The binder covers a surface of the Mth938-like domain-containing protein from Alphaproteobacteria where strands and their connecting loops lie beside a helical stretch. The strands present several hydrophobic side chains, with basic residues along one part and acidic residues on the neighbouring helix. The binder is an antibody Fv with a heavy chain (HC) and a light chain (LC). All structures and effects on binding described here are a model's predictions, and none has been measured.

Target sequence: MELSNTDFGSQPPIDAYGEMGFRIDKKRVEGSMYLLPDVGMFPWGVTAIDQVTPDHFVEIAAAIESFDLLLIGTGASLQFPSKEVREHLINIPLHFEVMDTGAACRTYNVLLGEQRRVAAALIAVE

Starting design: VH: QVQLVQSGAEVKKPGASVKVSCKAFGYNFTDDNMHWVRQAPGQGLEWVGWITPRRGLTRYAQKFQGRVTMTRDTSISTAYMELSRLRSDDTAVYYCARSPRVGPNPKISWGQGTMVTVSS VL: DIQMTQSPSSVSASVGDRVTIACQASQYIDNYLNWYQQRPGKAPQLLIYAASNLASGVPSRFSGSGSGTDFTLTINSLQPEDFATYYCQQLMRGLLTFGGGTKLEIK

Numbering runs sequentially along each chain and follows no antibody scheme. Binder residues carry HC or LC, and unprefixed residues belong to the target. Each round alters the current lead and is judged against it.

Round 1 swaps HC asparagine 33 to valine and LC tyrosine 32 to isoleucine, a large loss for predicted binding. In the lead, HC Asn33 hydrogen-bonds to the backbone of Val39, and LC Tyr32 rests against Pro43. The variant cannot be placed reliably on the target. Losing either the amide or the aromatic ring could be responsible.

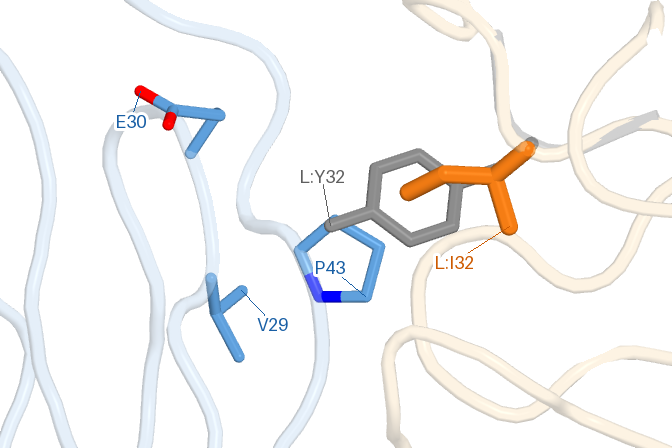
LC tyrosine 32 (gray) to isoleucine (orange), overlaid on the lead's pose, with the target's Val29, Glu30 and Pro43 in blue. Throughout, dashed lines are the polar contacts of just the one model drawn; the text goes by what most predictions agree on, which may be fewer bonds.

With LC arginine 93 to lysine in round 2, predicted affinity falls. The arginine, in CDR-L3, forms salt bridges with Asp55 and Glu59, lies against Tyr34, and hydrogen-bonds through its backbone to Tyr34 and Pro43. No dependable pose emerges with lysine. Positive charge alone therefore seems insufficient, perhaps because lysine lacks the broad guanidinium group that can engage both carboxylates.

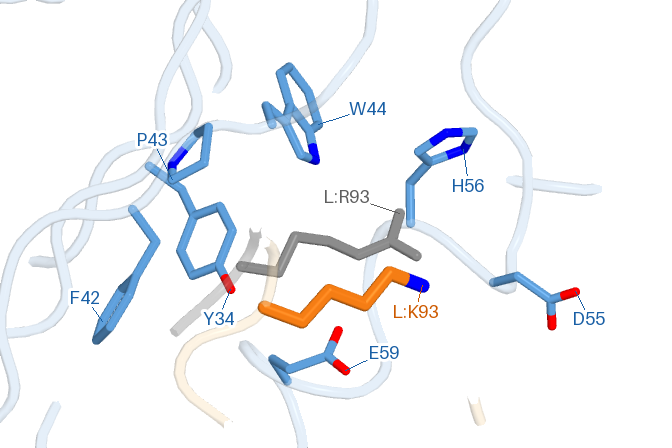
LC arginine 93 to lysine, with Tyr34, Pro43, Asp55 and Glu59.

The round 3 variant, LC leucine 95 to serine, gives a large predicted loss of affinity. The leucine only grazes Glu59, yet without it the binder's position becomes uncertain. So slight a contact does not explain the result, although the leucine may support the loop that carries LC Arg93.

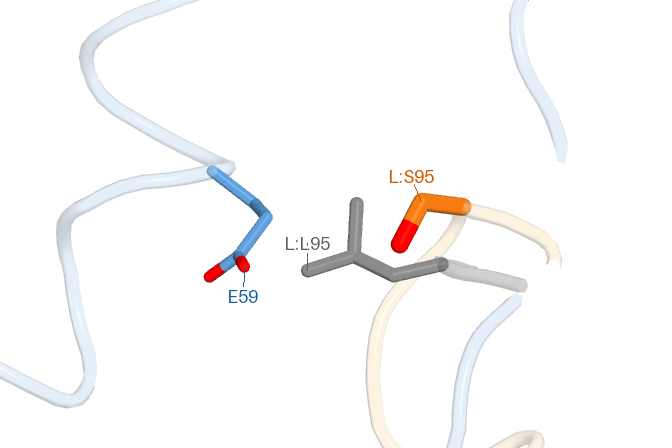
LC leucine 95 to serine, beside Glu59.

For round 4, LC tyrosine 32 to arginine with LC leucine 95 to isoleucine, the prediction is weaker binding. The swaps replace the ring on Pro43 with a flexible cation and move the branch point of the side chain near Glu59. The modelled complex is unreliable, and the two effects cannot be separated.

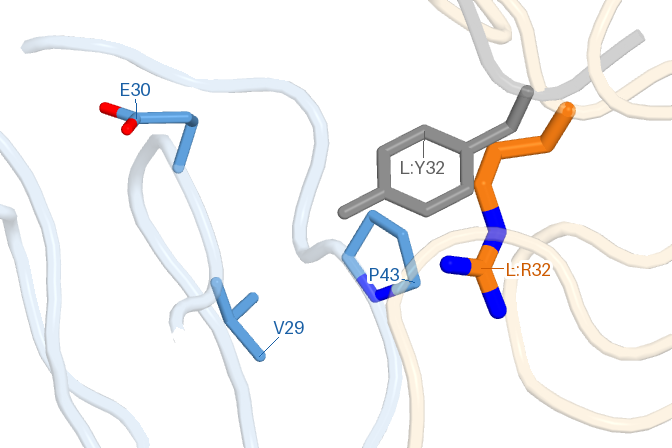
LC tyrosine 32 to arginine, with Val29, Glu30 and Pro43.

Round 5 changes HC valine 102 to tyrosine, and this variant is predicted to bind better. Valine, in CDR-H3, packs only against Met41, whereas tyrosine also reaches Pro12, Leu35 and Gly40. The larger ring probably covers a mostly nonpolar patch that valine leaves open. This variant becomes the current lead.

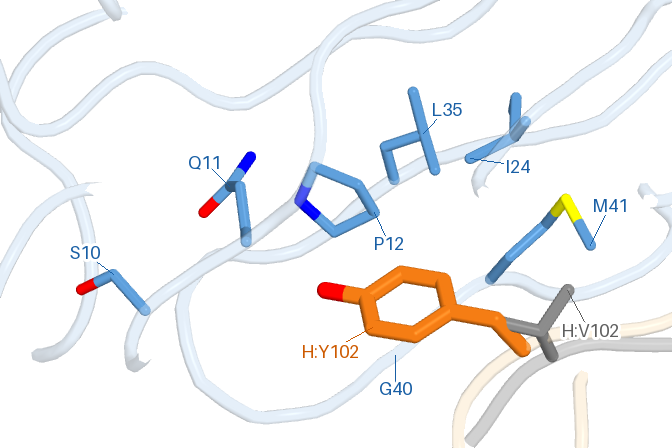
HC valine 102 to tyrosine, with Pro12, Leu35, Gly40 and Met41.

In round 6, HC tyrosine 102 to asparagine with LC arginine 93 to lysine is expected to bind far more weakly than the lead. The ring over Pro12 and Met41 is removed along with the arginine bridging Asp55 and Glu59, and no trustworthy pose results. The lysine is already unfavorable alone, and a small polar residue on the nonpolar patch plausibly adds to the cost.

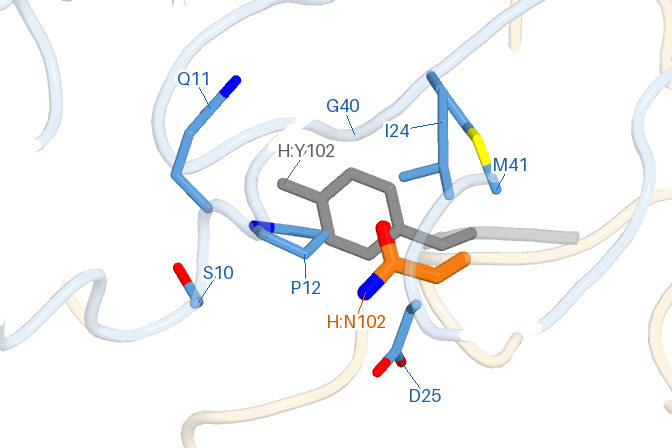
HC tyrosine 102 to asparagine, with Pro12, Gly40 and Met41.

Round 7, HC asparagine 33 to isoleucine with HC proline 104 to glutamate, is a large loss for modelled binding. The isoleucine touches Phe42 but gives up the hydrogen bond to Val39. The proline only skims Lys27, Arg28 and Val29, while the glutamate lies against Glu30. Charge repulsion and the missing hydrogen bond may both contribute.

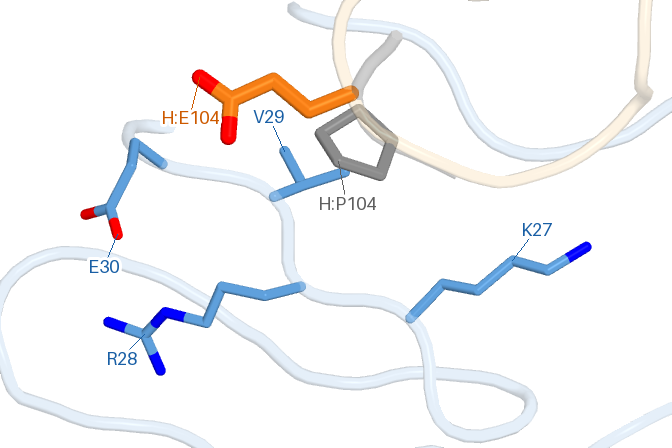
HC proline 104 to glutamate, with Lys27, Arg28, Val29 and Glu30.

With HC asparagine 33 to tyrosine and HC proline 104 to phenylalanine in round 8, computed affinity falls steeply. Bulky rings replace both the small amide bonded to Val39 and the proline near Val29. Crowding is possible, but the binder's placement is too uncertain to show it.

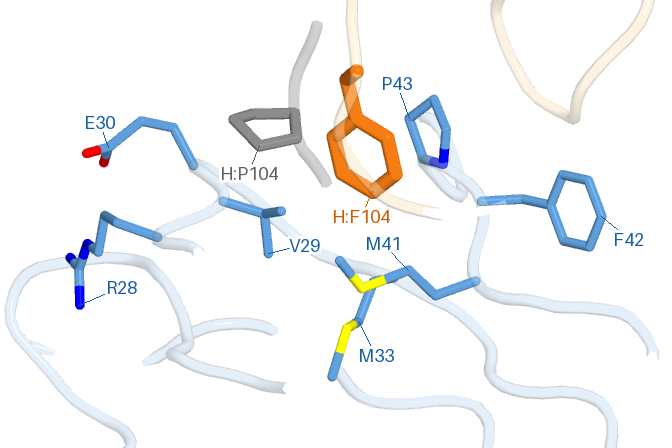
HC proline 104 to phenylalanine, with Val29, Met33, Met41 and Phe42.

The round 9 variant, HC arginine 55 to glutamine with HC arginine 59 to methionine, gives a predicted gain in affinity. HC Arg55 forms a salt bridge with Asp38 and contacts Glu65 and Ser66, but it also sits close to Arg117. Glutamine holds Asp38 through a hydrogen bond without that like-charge encounter. The methionine replaces a salt bridge to Glu59 with packing against the same residue.

Elsewhere, HC Arg101 gains a hydrogen bond to the Asp38 backbone, LC Arg93 meets His56, and LC Tyr28 leaves Gly45. Relief of repulsion may outweigh the lost salt bridges, though neither CDR-H2 swap is tested alone. Both are carried forward.

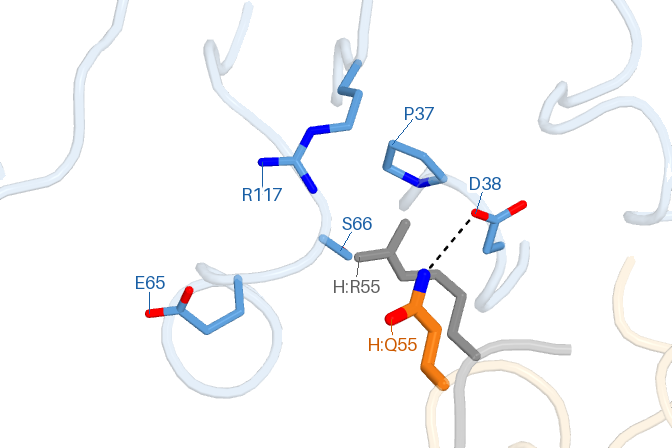
HC arginine 55 to glutamine, with Asp38, Glu65, Ser66 and Arg117.

For round 10, LC methionine 92 to phenylalanine with LC arginine 93 to aspartate, the prediction is much weaker binding. In the lead, the methionine lies over Pro43 and Gly45, and the arginine pairs with Asp55 and Glu59. The variant has no reliable pose. An aspartate would probably be repelled by those acids, and the rigid ring may also fit poorly.

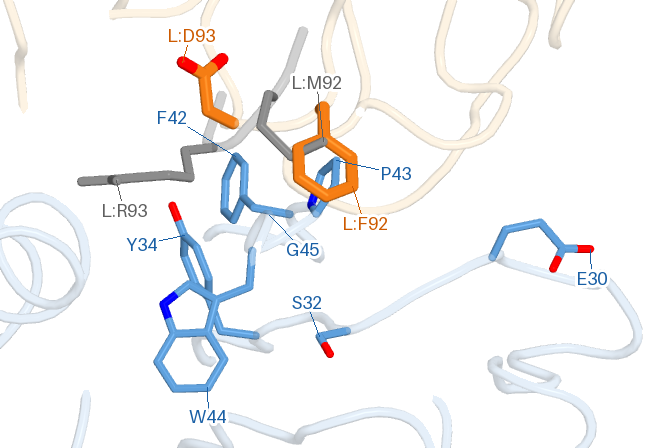
LC arginine 93 to aspartate and LC methionine 92 to phenylalanine, overlaid on the lead's pose, with Tyr34, Pro43, Trp44 and Gly45.

Round 11 changes HC tryptophan 50 to phenylalanine and LC arginine 93 to asparagine, and this variant is predicted to bind far worse. The smaller ring keeps Val39 but loses Phe42. The asparagine touches and hydrogen-bonds to Glu59, retaining none of the arginine's other partners or its salt bridges. The binder shifts, rearranging its contacts around Asp38 and drawing HC Leu57 away from Ala63, which suggests that the shorter side chains anchor it less well.

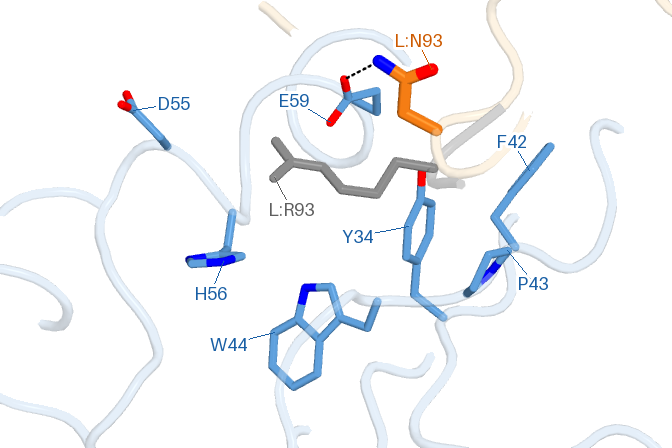
LC arginine 93 to asparagine, with Tyr34, Trp44, Asp55 and Glu59.

In round 12, HC tyrosine 102 to histidine with LC aspartate 30 to glutamate is expected to bind much more weakly than the lead. Histidine keeps Gly40 and Met41 but loses Pro12, Leu35 and a hydrogen bond that the tyrosine makes to Gln11 in this lead. Either acid at LC position 30 merely brushes Glu30 and Gly31, so the smaller, more polar ring is the likelier cause.

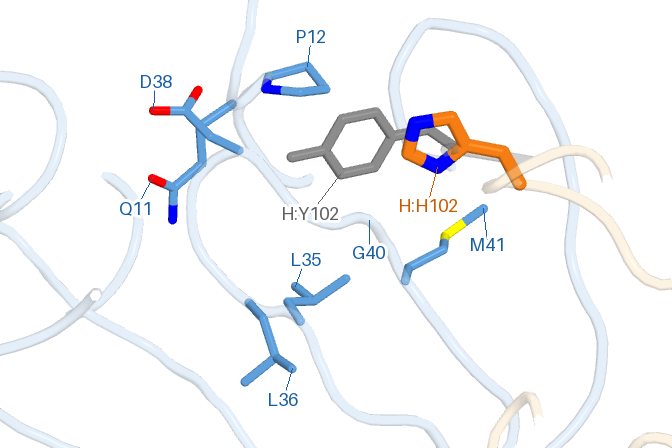
HC tyrosine 102 to histidine, with Gln11, Pro12, Leu35 and Met41.

Round 13, HC glutamine 55 to asparagine with HC glycine 103 to aspartate, is a gain for predicted binding. The shorter amide loses its hydrogen bond to Asp38 and scarcely reaches the target. Where glycine only approaches Val29 and Met41, aspartate forms a salt bridge with Lys27. The adjacent HC Pro104 now settles on Val29 and Met41, while LC Arg93 loses His56. The new charge pair and closer CDR-H3 packing plausibly outweigh the losses, although the swaps are not tested separately. Both enter the current lead.

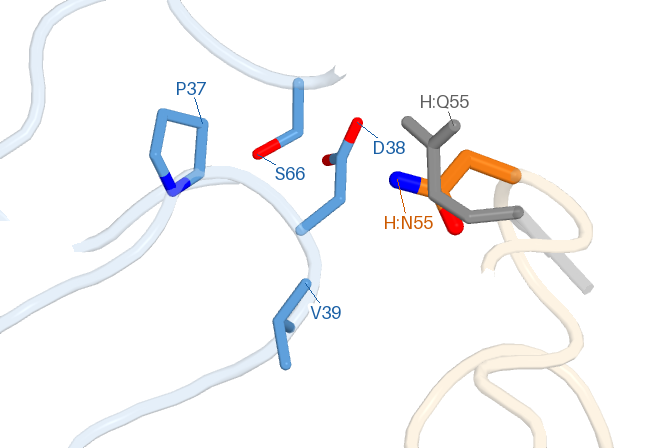
HC glutamine 55 to asparagine, with Pro37, Asp38, Val39 and Ser66.

With HC proline 104 to phenylalanine alone in round 14, predicted affinity falls. The ring keeps Val29 and Met41 and adds Met33, Phe42 and Pro43, so the contacts do not account for the decline. Proline's restraint on the loop backbone may matter more than the added surface.

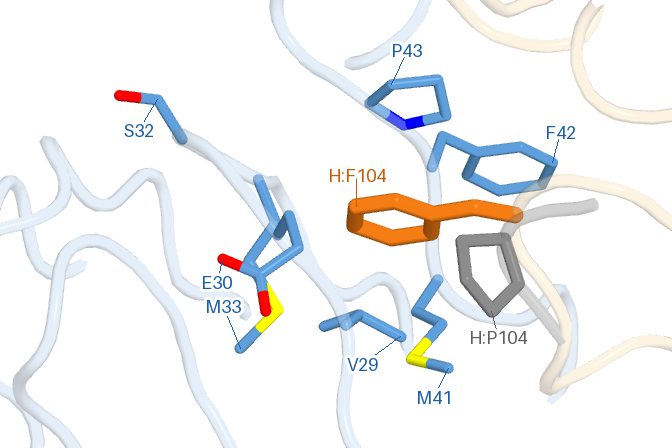
HC proline 104 to phenylalanine, with Val29, Met33, Met41, Phe42 and Pro43.

The round 15 variant, HC tyrosine 102 to phenylalanine with LC arginine 93 to aspartate, gives a large predicted loss of affinity. Phenylalanine preserves the packing against Pro12, Gly40 and Met41. The aspartate loses the arginine's whole network and puts a negative charge near Glu59, making the charge reversal the more probable cause.

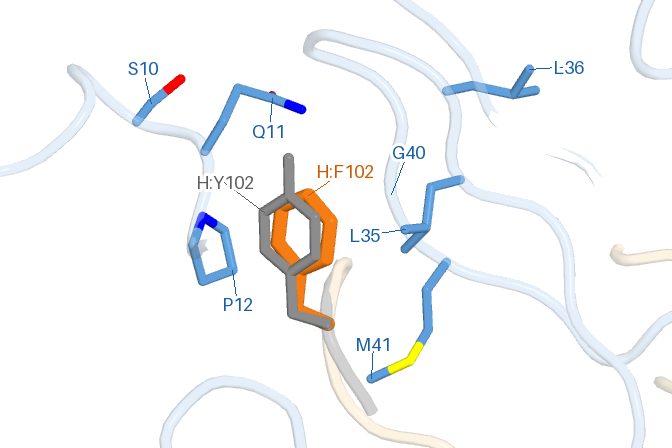
HC tyrosine 102 to phenylalanine, with Pro12, Gly40 and Met41.

For round 16, LC methionine 92 to tyrosine, the prediction is much weaker binding. In this lead the methionine lies along Pro43, Trp44 and Gly45. Tyrosine loses Trp44, while LC Arg93 gains a hydrogen bond to the Asp55 backbone. These small changes hardly explain so large an effect, but a flexible side chain may follow this surface better than a ring.

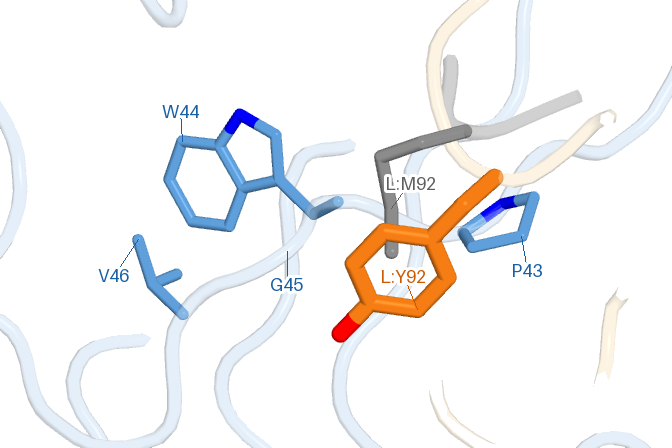
LC methionine 92 to tyrosine, with Pro43, Trp44, Gly45 and Val46.

In round 17, HC arginine 101 to tryptophan with LC arginine 93 to leucine is expected to bind far more weakly than the lead. HC Arg101 lies against Asp38 and Val39 and hydrogen-bonds to the backbones of Asp38 and Met41, while LC Arg93 pairs with the helix acids. The variant cannot be positioned with confidence. Hydrophobic replacements probably suit these acidic surroundings poorly, though the share of each is unknown.

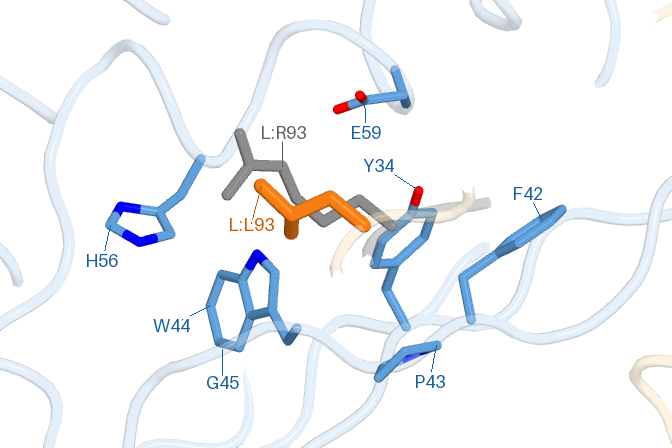
LC arginine 93 to leucine, with Tyr34, Pro43, Trp44 and Glu59.

The best design overall is the lead from round 13, which is predicted to bind far better than the start. It differs from the start by HC Asn55, HC Met59, HC Tyr102 and HC Asp103.

Final design: VH: QVQLVQSGAEVKKPGASVKVSCKAFGYNFTDDNMHWVRQAPGQGLEWVGWITPRNGLTMYAQKFQGRVTMTRDTSISTAYMELSRLRSDDTAVYYCARSPRYDPNPKISWGQGTMVTVSS VL: DIQMTQSPSSVSASVGDRVTIACQASQYIDNYLNWYQQRPGKAPQLLIYAASNLASGVPSRFSGSGSGTDFTLTINSLQPEDFATYYCQQLMRGLLTFGGGTKLEIK

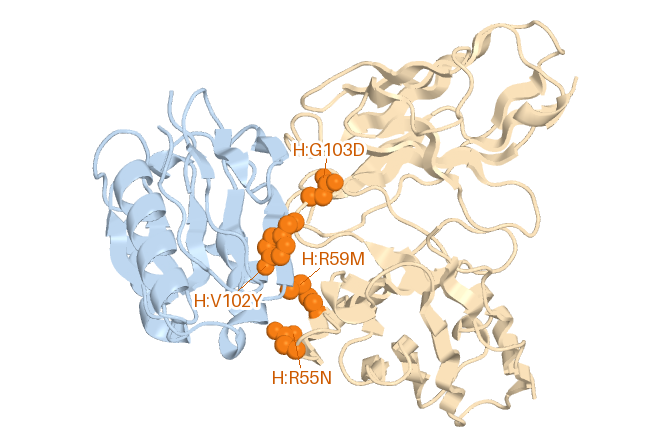
The final complex, with the target in pale blue, the binder in pale orange and the side chains that differ from the start as orange spheres.

The predictions favor a binder that follows the target from Val39 to Gly45 with backbone hydrogen bonds and close packing. HC Asn33 and HC Arg101 supply hydrogen bonds, while HC Trp50, LC Tyr32 and a flexible LC Met92 supply packing. Single swaps give the clearest support to a large aromatic residue at HC position 102, proline at HC position 104, methionine at LC position 92, leucine at LC position 95, and arginine at LC position 93 facing Asp55 and Glu59. Paired swaps also favor neutral side chains at HC positions 55 and 59 and an acid at HC position 103 opposite Lys27. The predictions argue against like charges near Glu30, Glu59 or Arg117, against any tested replacement of LC Arg93, even lysine, and against aromatic bulk at LC position 92 or HC position 104.